Scientist: How does a small helical protein grip a surface where flexible, charged side chains sit among aromatic rings, with water competing for every polar group? That is the problem an ASCH domain-containing protein poses for this 90-residue minibinder.

The target is: MADLHLHLKGEYFDQIKAGTKTHEFRSCHKWEKRLGGKSFDRIFIKRGYPKTGDVSRIIQRPWMGYERINITHPHFGLEAIEVFAIRVN

The starting design is: SGRFDADDMKLIRAMAARAEEEDGDLGEMSQALVEIVARHGSRGEVRLAELYRRRIRSMAAIRTLLRRLVARGVTTVEGYLAVAREVANQ

Colleague: The structures and binding effects are all model predictions, so experiments might show something different.

Scientist: How would you categorise L11W with M15V, in the binder's first helix? The start has no reliable placement on the target, so their original contacts are unknown.

Colleague: Predicted to be affinity-reducing. This design cannot be placed reliably either, so contacts offer no explanation. The start remains the working design.

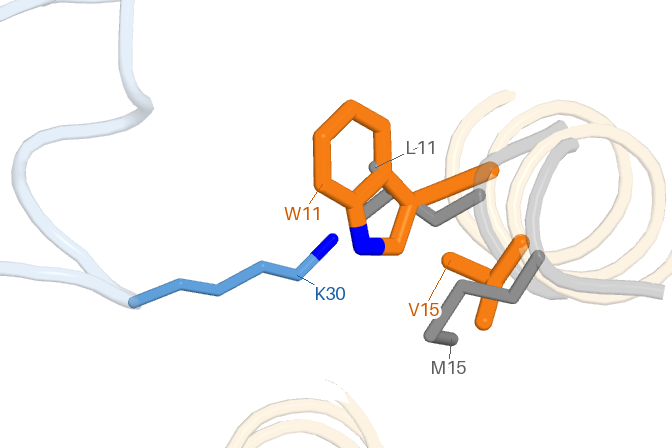
L11W and M15V near target K30, with the old binder laid onto the new pose, old side chains in gray, new ones in orange and target residues in blue. Throughout, dashed lines are the polar contacts of just the one model drawn; the text counts only contacts that most of the models share.

Scientist: What happens to binding with E35Y, in the binder's second helix?

Colleague: It is predicted to deteriorate. An acid gives way to an aromatic ring, but with the placement still uncertain, the cause is unclear.

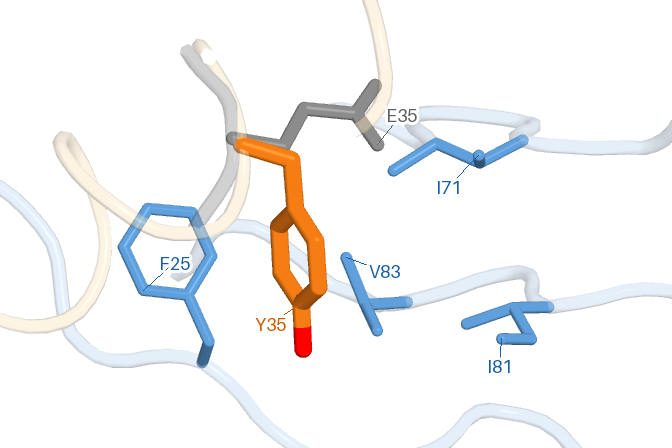
E35Y with target F25, I71, I81 and V83, the old binder laid onto the new pose.

Scientist: Does A17L in the first helix, with G24D in the following loop, raise, lower or preserve binding?

Colleague: It raises predicted binding, and both changes enter the working design. The binder now has a credible placement, though its L17 makes no consistent contact and D24 only grazes target K9. Replacing glycine may restrain the loop, and an acid may suit this basic surface, but neither change can be credited alone.

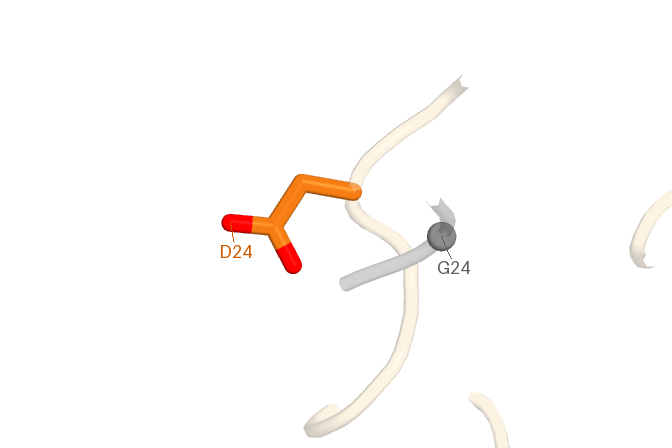
G24D, with no target residue close enough to be drawn.

Scientist: In the second helix, binder E28 forms a salt bridge with target K9 and rests against K9, G48 and Y49. Binder M29 also meets Y49. How would you categorise E28H with M29F?

Colleague: Strongly affinity-reducing in the prediction, with no dependable placement left. Losing the charge pair or crowding Y49 with a rigid ring could each be responsible.

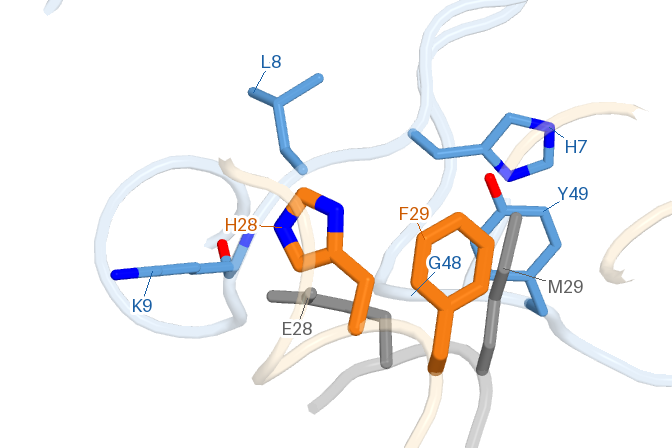
E28H and M29F with target H7, L8, K9, G48 and Y49.

Scientist: Binder E21, in the first helix, makes a salt bridge with target R34. What happens with E21D?

Colleague: Predicted binding stays about level, and the working design keeps E21. The shorter acid loses the bridge and just brushes target K30, suggesting that this bridge contributes little here.

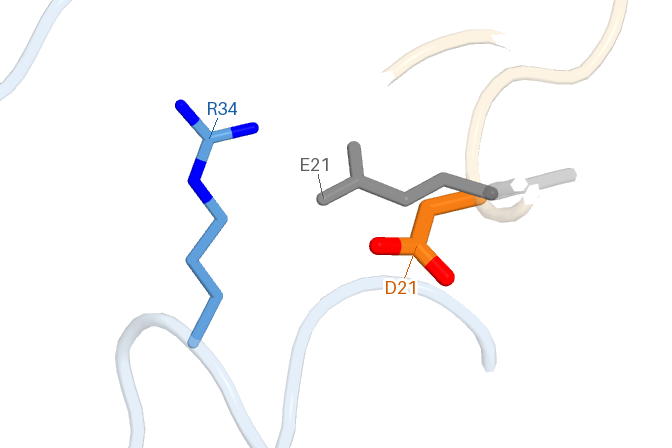
E21D with target R34.

Scientist: Binder A32, in the second helix, lightly touches target Y49. Does A32V raise, lower or preserve binding?

Colleague: It lowers predicted binding sharply, and the placement becomes uncertain. Valine branches right beside the backbone, which suits a helix less well and may fit awkwardly against Y49.

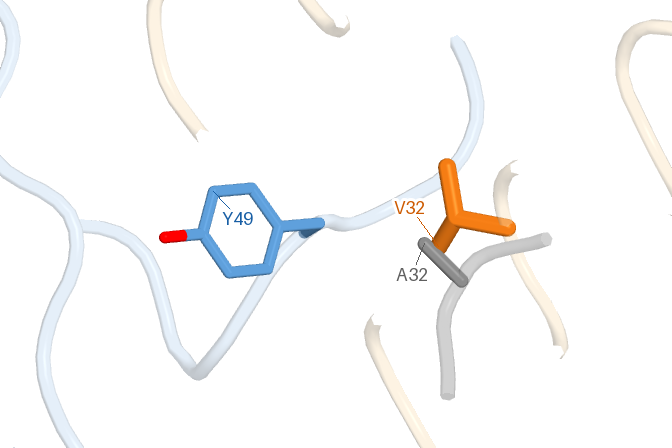
A32V with target Y49.

Scientist: Binder R18, in the first helix, sits near the similarly positive target R34, while binder E35 forms a salt bridge with target R57. Where does R18Y with E35Q fall?

Colleague: It is computed to be affinity-reducing, without a trustworthy placement. Losing the bridge may outweigh any relief from repulsion, though the two changes cannot be separated.

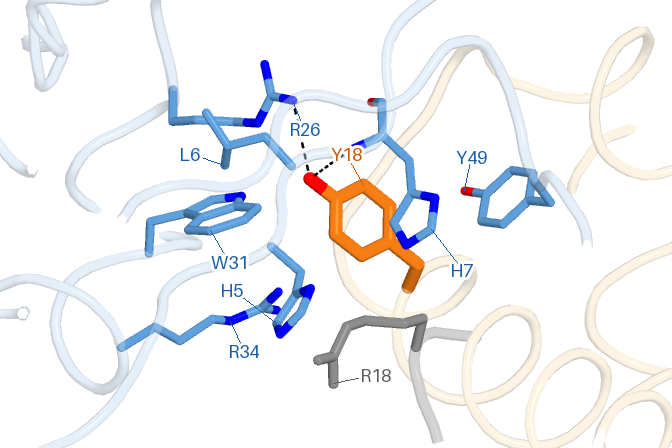
R18Y with target residues including H7, R26, W31, R34 and Y49.

Scientist: What happens with E35K alone, reversing the charge that pairs with target R57?

Colleague: Binding is expected to deteriorate. No clear arrangement emerges, but lysine presumably turns an attraction into a repulsion.

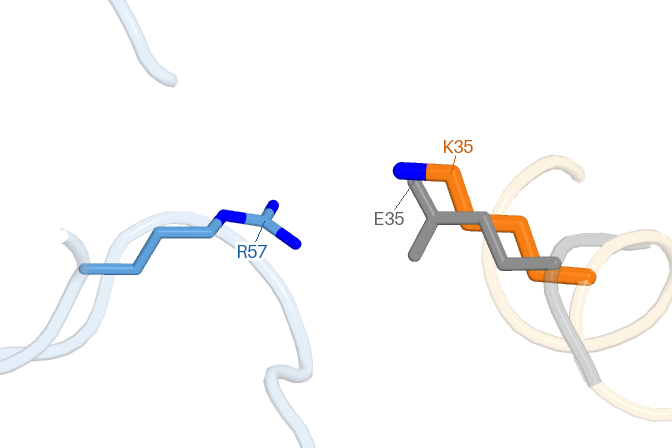
E35K with target R57.

Scientist: Binder D7, in the first helix, skims target K51 and T52. Does D7T, together with E35D opposite target R57, raise, lower or preserve binding?

Colleague: It lowers predicted binding and leaves the contacts unresolved. Aspartate keeps the charge at 35 but may fall short of R57. Removing the acid near K51 could also matter.

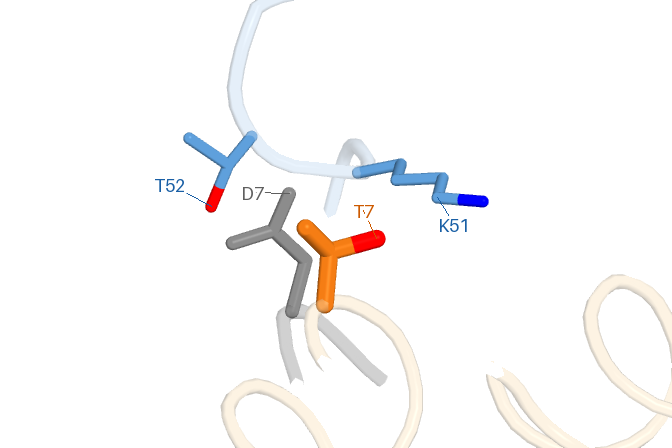
D7T with target K51 and T52.

Scientist: Binder M15 lies against target Y49. How would you categorise M15S?

Colleague: Predicted to be strongly affinity-reducing, with no settled placement. Small, polar serine probably cannot cover the tyrosine ring as a long, nonpolar methionine does.

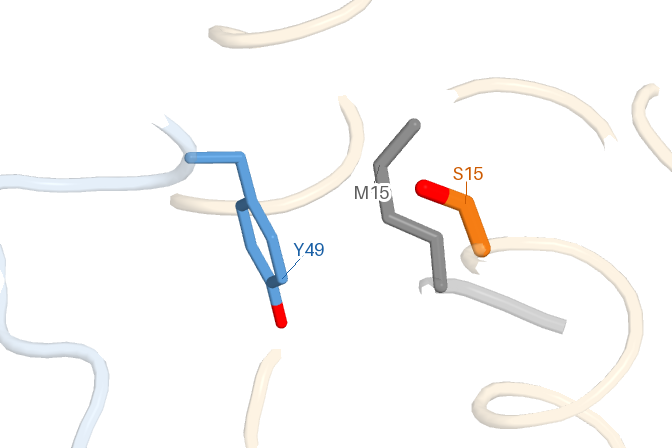
M15S with target Y49.

Scientist: Binder R39, in the second helix, presses against target K51, although both are positive. What happens with R39A?

Colleague: Modelled binding deteriorates, and the placement becomes doubtful. Arginine's packing, or its role within the binder, may be worth more than the repulsion costs.

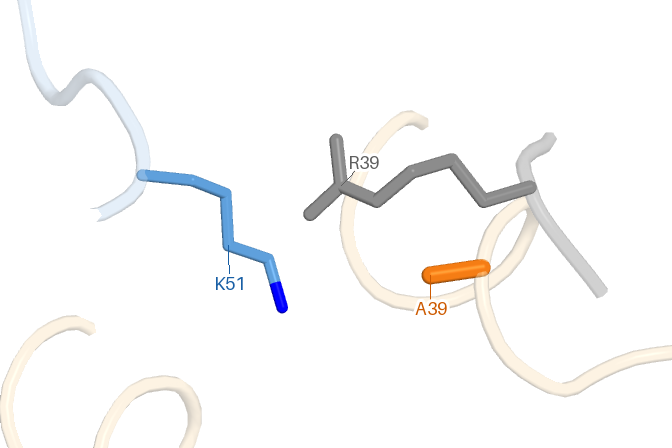
R39A with target K51.

Scientist: Does R39K, which keeps a long, positive side chain beside target K51, raise, lower or preserve binding?

Colleague: It lowers predicted binding greatly, again without a reliable placement. Lysine may retain the repulsion while losing the packing of arginine's flat end group, which also spreads its charge more widely.

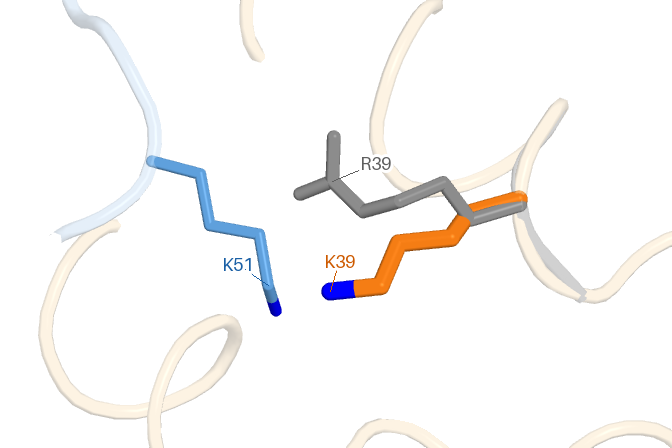
R39K with target K51, the variant laid onto the earlier design's pose.

Scientist: Binder R18 still faces the like charge of target R34. How would you categorise R18D?

Colleague: Strongly affinity-enhancing in the prediction, and it joins the working design. D18 forms a salt bridge with R34 and a hydrogen bond to target Y49. Elsewhere, binder D7 gains packing against target K51 and T52 and a hydrogen bond to T52, while binder D25 loses its packing and hydrogen bond with Y49. Turning repulsion into attraction is the likeliest reason for the gain.

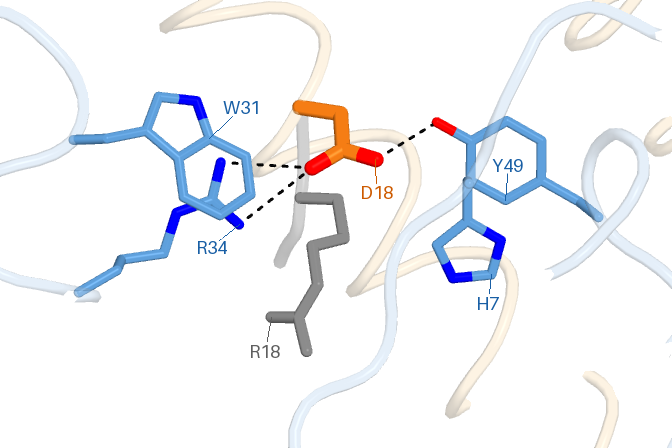
R18D with target H7, W31, R34 and Y49.

Scientist: Binder D7 now nestles against target K51 and T52, with hydrogen bonds to the backbone and side chain of T52. What happens with D7Y?

Colleague: Predicted binding deteriorates badly. Tyrosine still leans on T52, but the hydrogen bonds and the K51 contact disappear. A bulky ring seems a poor substitute for a compact hydrogen-bond acceptor.

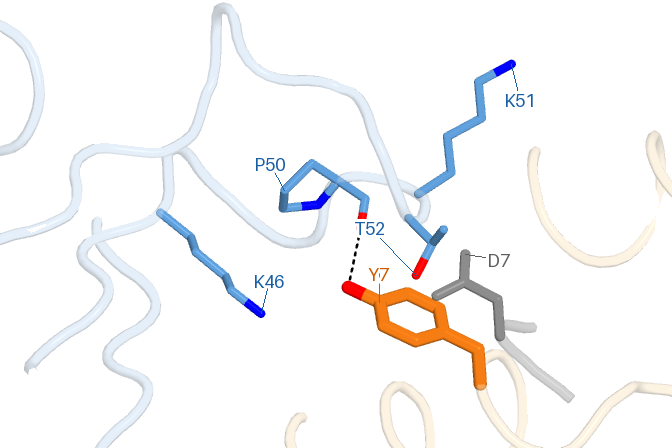
D7Y with target K46, P50, K51 and T52.

Scientist: Binder D24, in the loop, now has no lasting contact with the target. Does D24L raise, lower or preserve binding?

Colleague: It lowers computed binding. Leucine only brushes target H7 and Y49, and binder D7 loses its packing against target K51 and T52. Aspartate may help through loop shape or overall charge, since its direct contacts do not explain the result.

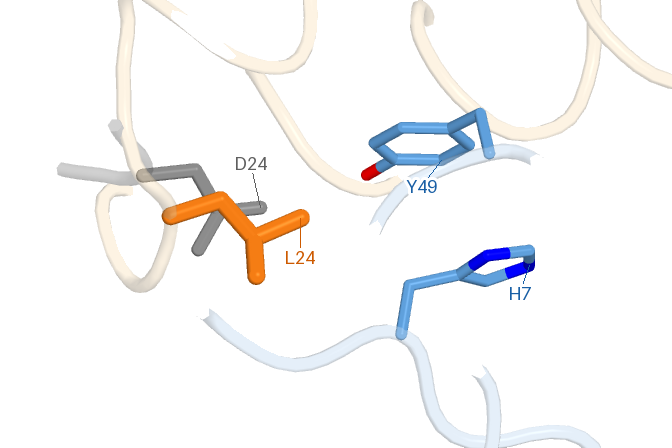
D24L with target H7 and Y49.

Scientist: Binder E28 now lies against target K9 and G48 and hydrogen-bonds to the backbone of G10, while binder A32 rests on target Y49. How would you categorise E28N with A32F?

Colleague: Affinity-reducing, as modelled. N28 holds no steady contact, while F32 fits against G48 and Y49. Binder L26 gains a backbone-to-backbone hydrogen bond with target K9, but binder D7 loses its packing with target K51 and T52. The lost glutamate contacts may outweigh the gains, though neither change is isolated.

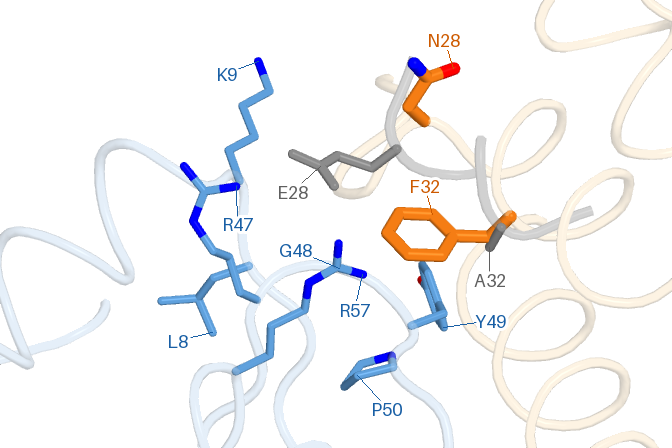
E28N and A32F with target residues including K9, G48 and Y49.

Scientist: Binder E22, in the loop, hydrogen-bonds to target W31. What happens with E22V?

Colleague: Binding is predicted to deteriorate. Valine makes no persistent contact, and binder D7 loses its packing against target T52. The likely cost is that valine's side chain cannot accept a hydrogen bond from tryptophan.

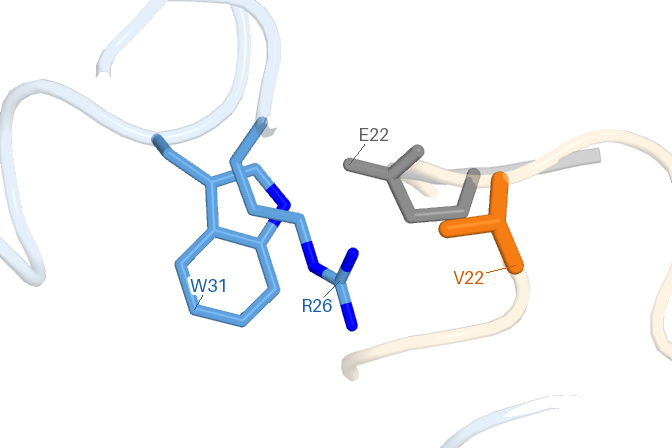
E22V with target R26 and W31.

Scientist: Binder D25, also in the loop, makes only glancing contact with target K9. Does D25L raise, lower or preserve binding?

Colleague: It raises predicted binding, and the working design takes it on. Leucine settles against target L8 and K9. Lysine has a hydrocarbon stem beneath its charged tip, and together with L8 this probably offers a small nonpolar patch.

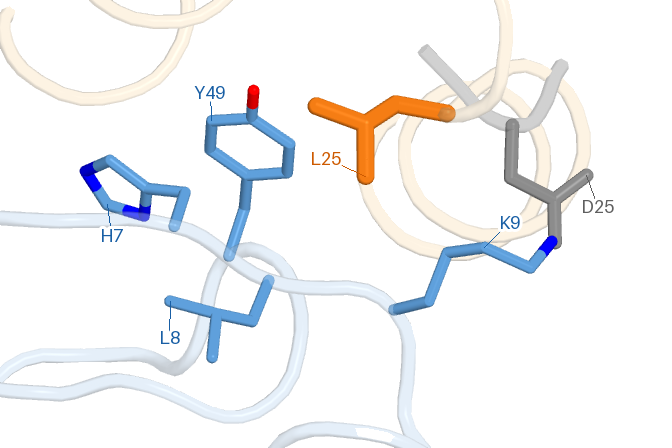
D25L with target H7, L8, K9 and Y49.

Scientist: Binder E28 sits against target K9, G48 and Y49, still hydrogen-bonded to the G10 backbone. How would you categorise E28L?

Colleague: Predicted to be strongly affinity-reducing. Leucine keeps those packing partners but loses the hydrogen bond. Binder D18 also stops packing against target Y49, and binder L25 against target L8 and K9. Glutamate's polar tip may therefore hold the surrounding interface in register.

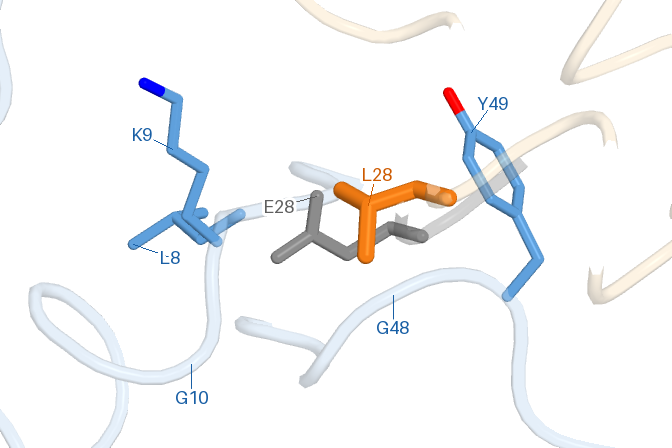
E28L with target L8, K9, G10, G48 and Y49.

Scientist: Which design comes out best overall?

Colleague: The one carrying A17L, R18D, G24D and D25L. It is predicted to bind far better than the start, with a confidently modelled interface.

Its sequence is: SGRFDADDMKLIRAMALDAEEEDDLLGEMSQALVEIVARHGSRGEVRLAELYRRRIRSMAAIRTLLRRLVARGVTTVEGYLAVAREVANQ

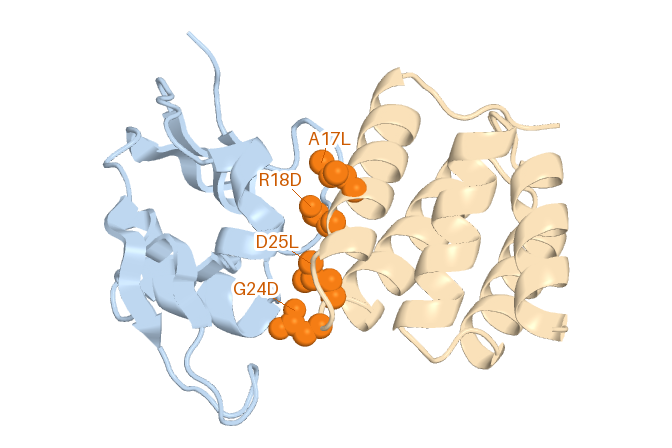
The whole final complex, with the target pale blue, the binder pale orange and the side chains that differ from the start as orange spheres.

Scientist: What does this target want from a binder?

Colleague: The predictions favor nonpolar packing surrounded by well-placed acids. Binder L11, M15, M29 and A32 cover target Y49, while binder L25 lies against target L8 and K9, and binder L17 against target R34.

Among the binder's acids, D18 pairs with target R34 and hydrogen-bonds to Y49, and E28 reaches the target's G10 backbone. Binder D7 bonds to target T52, binder E22 to target R26 and W31, and binder E35 to target R57. Binder E21 also pairs with R34, though shortening it makes little predicted difference in an earlier design.

The predictions disfavor positive charge at binder positions 18 and 35, serine at 15, valine at 32, and trading the hydrogen-bonding acids for greasier side chains. They also favor judging each position by its surroundings as well as its charge: aspartate over leucine at 24, the reverse at 25, and arginine at 39 even beside a target lysine.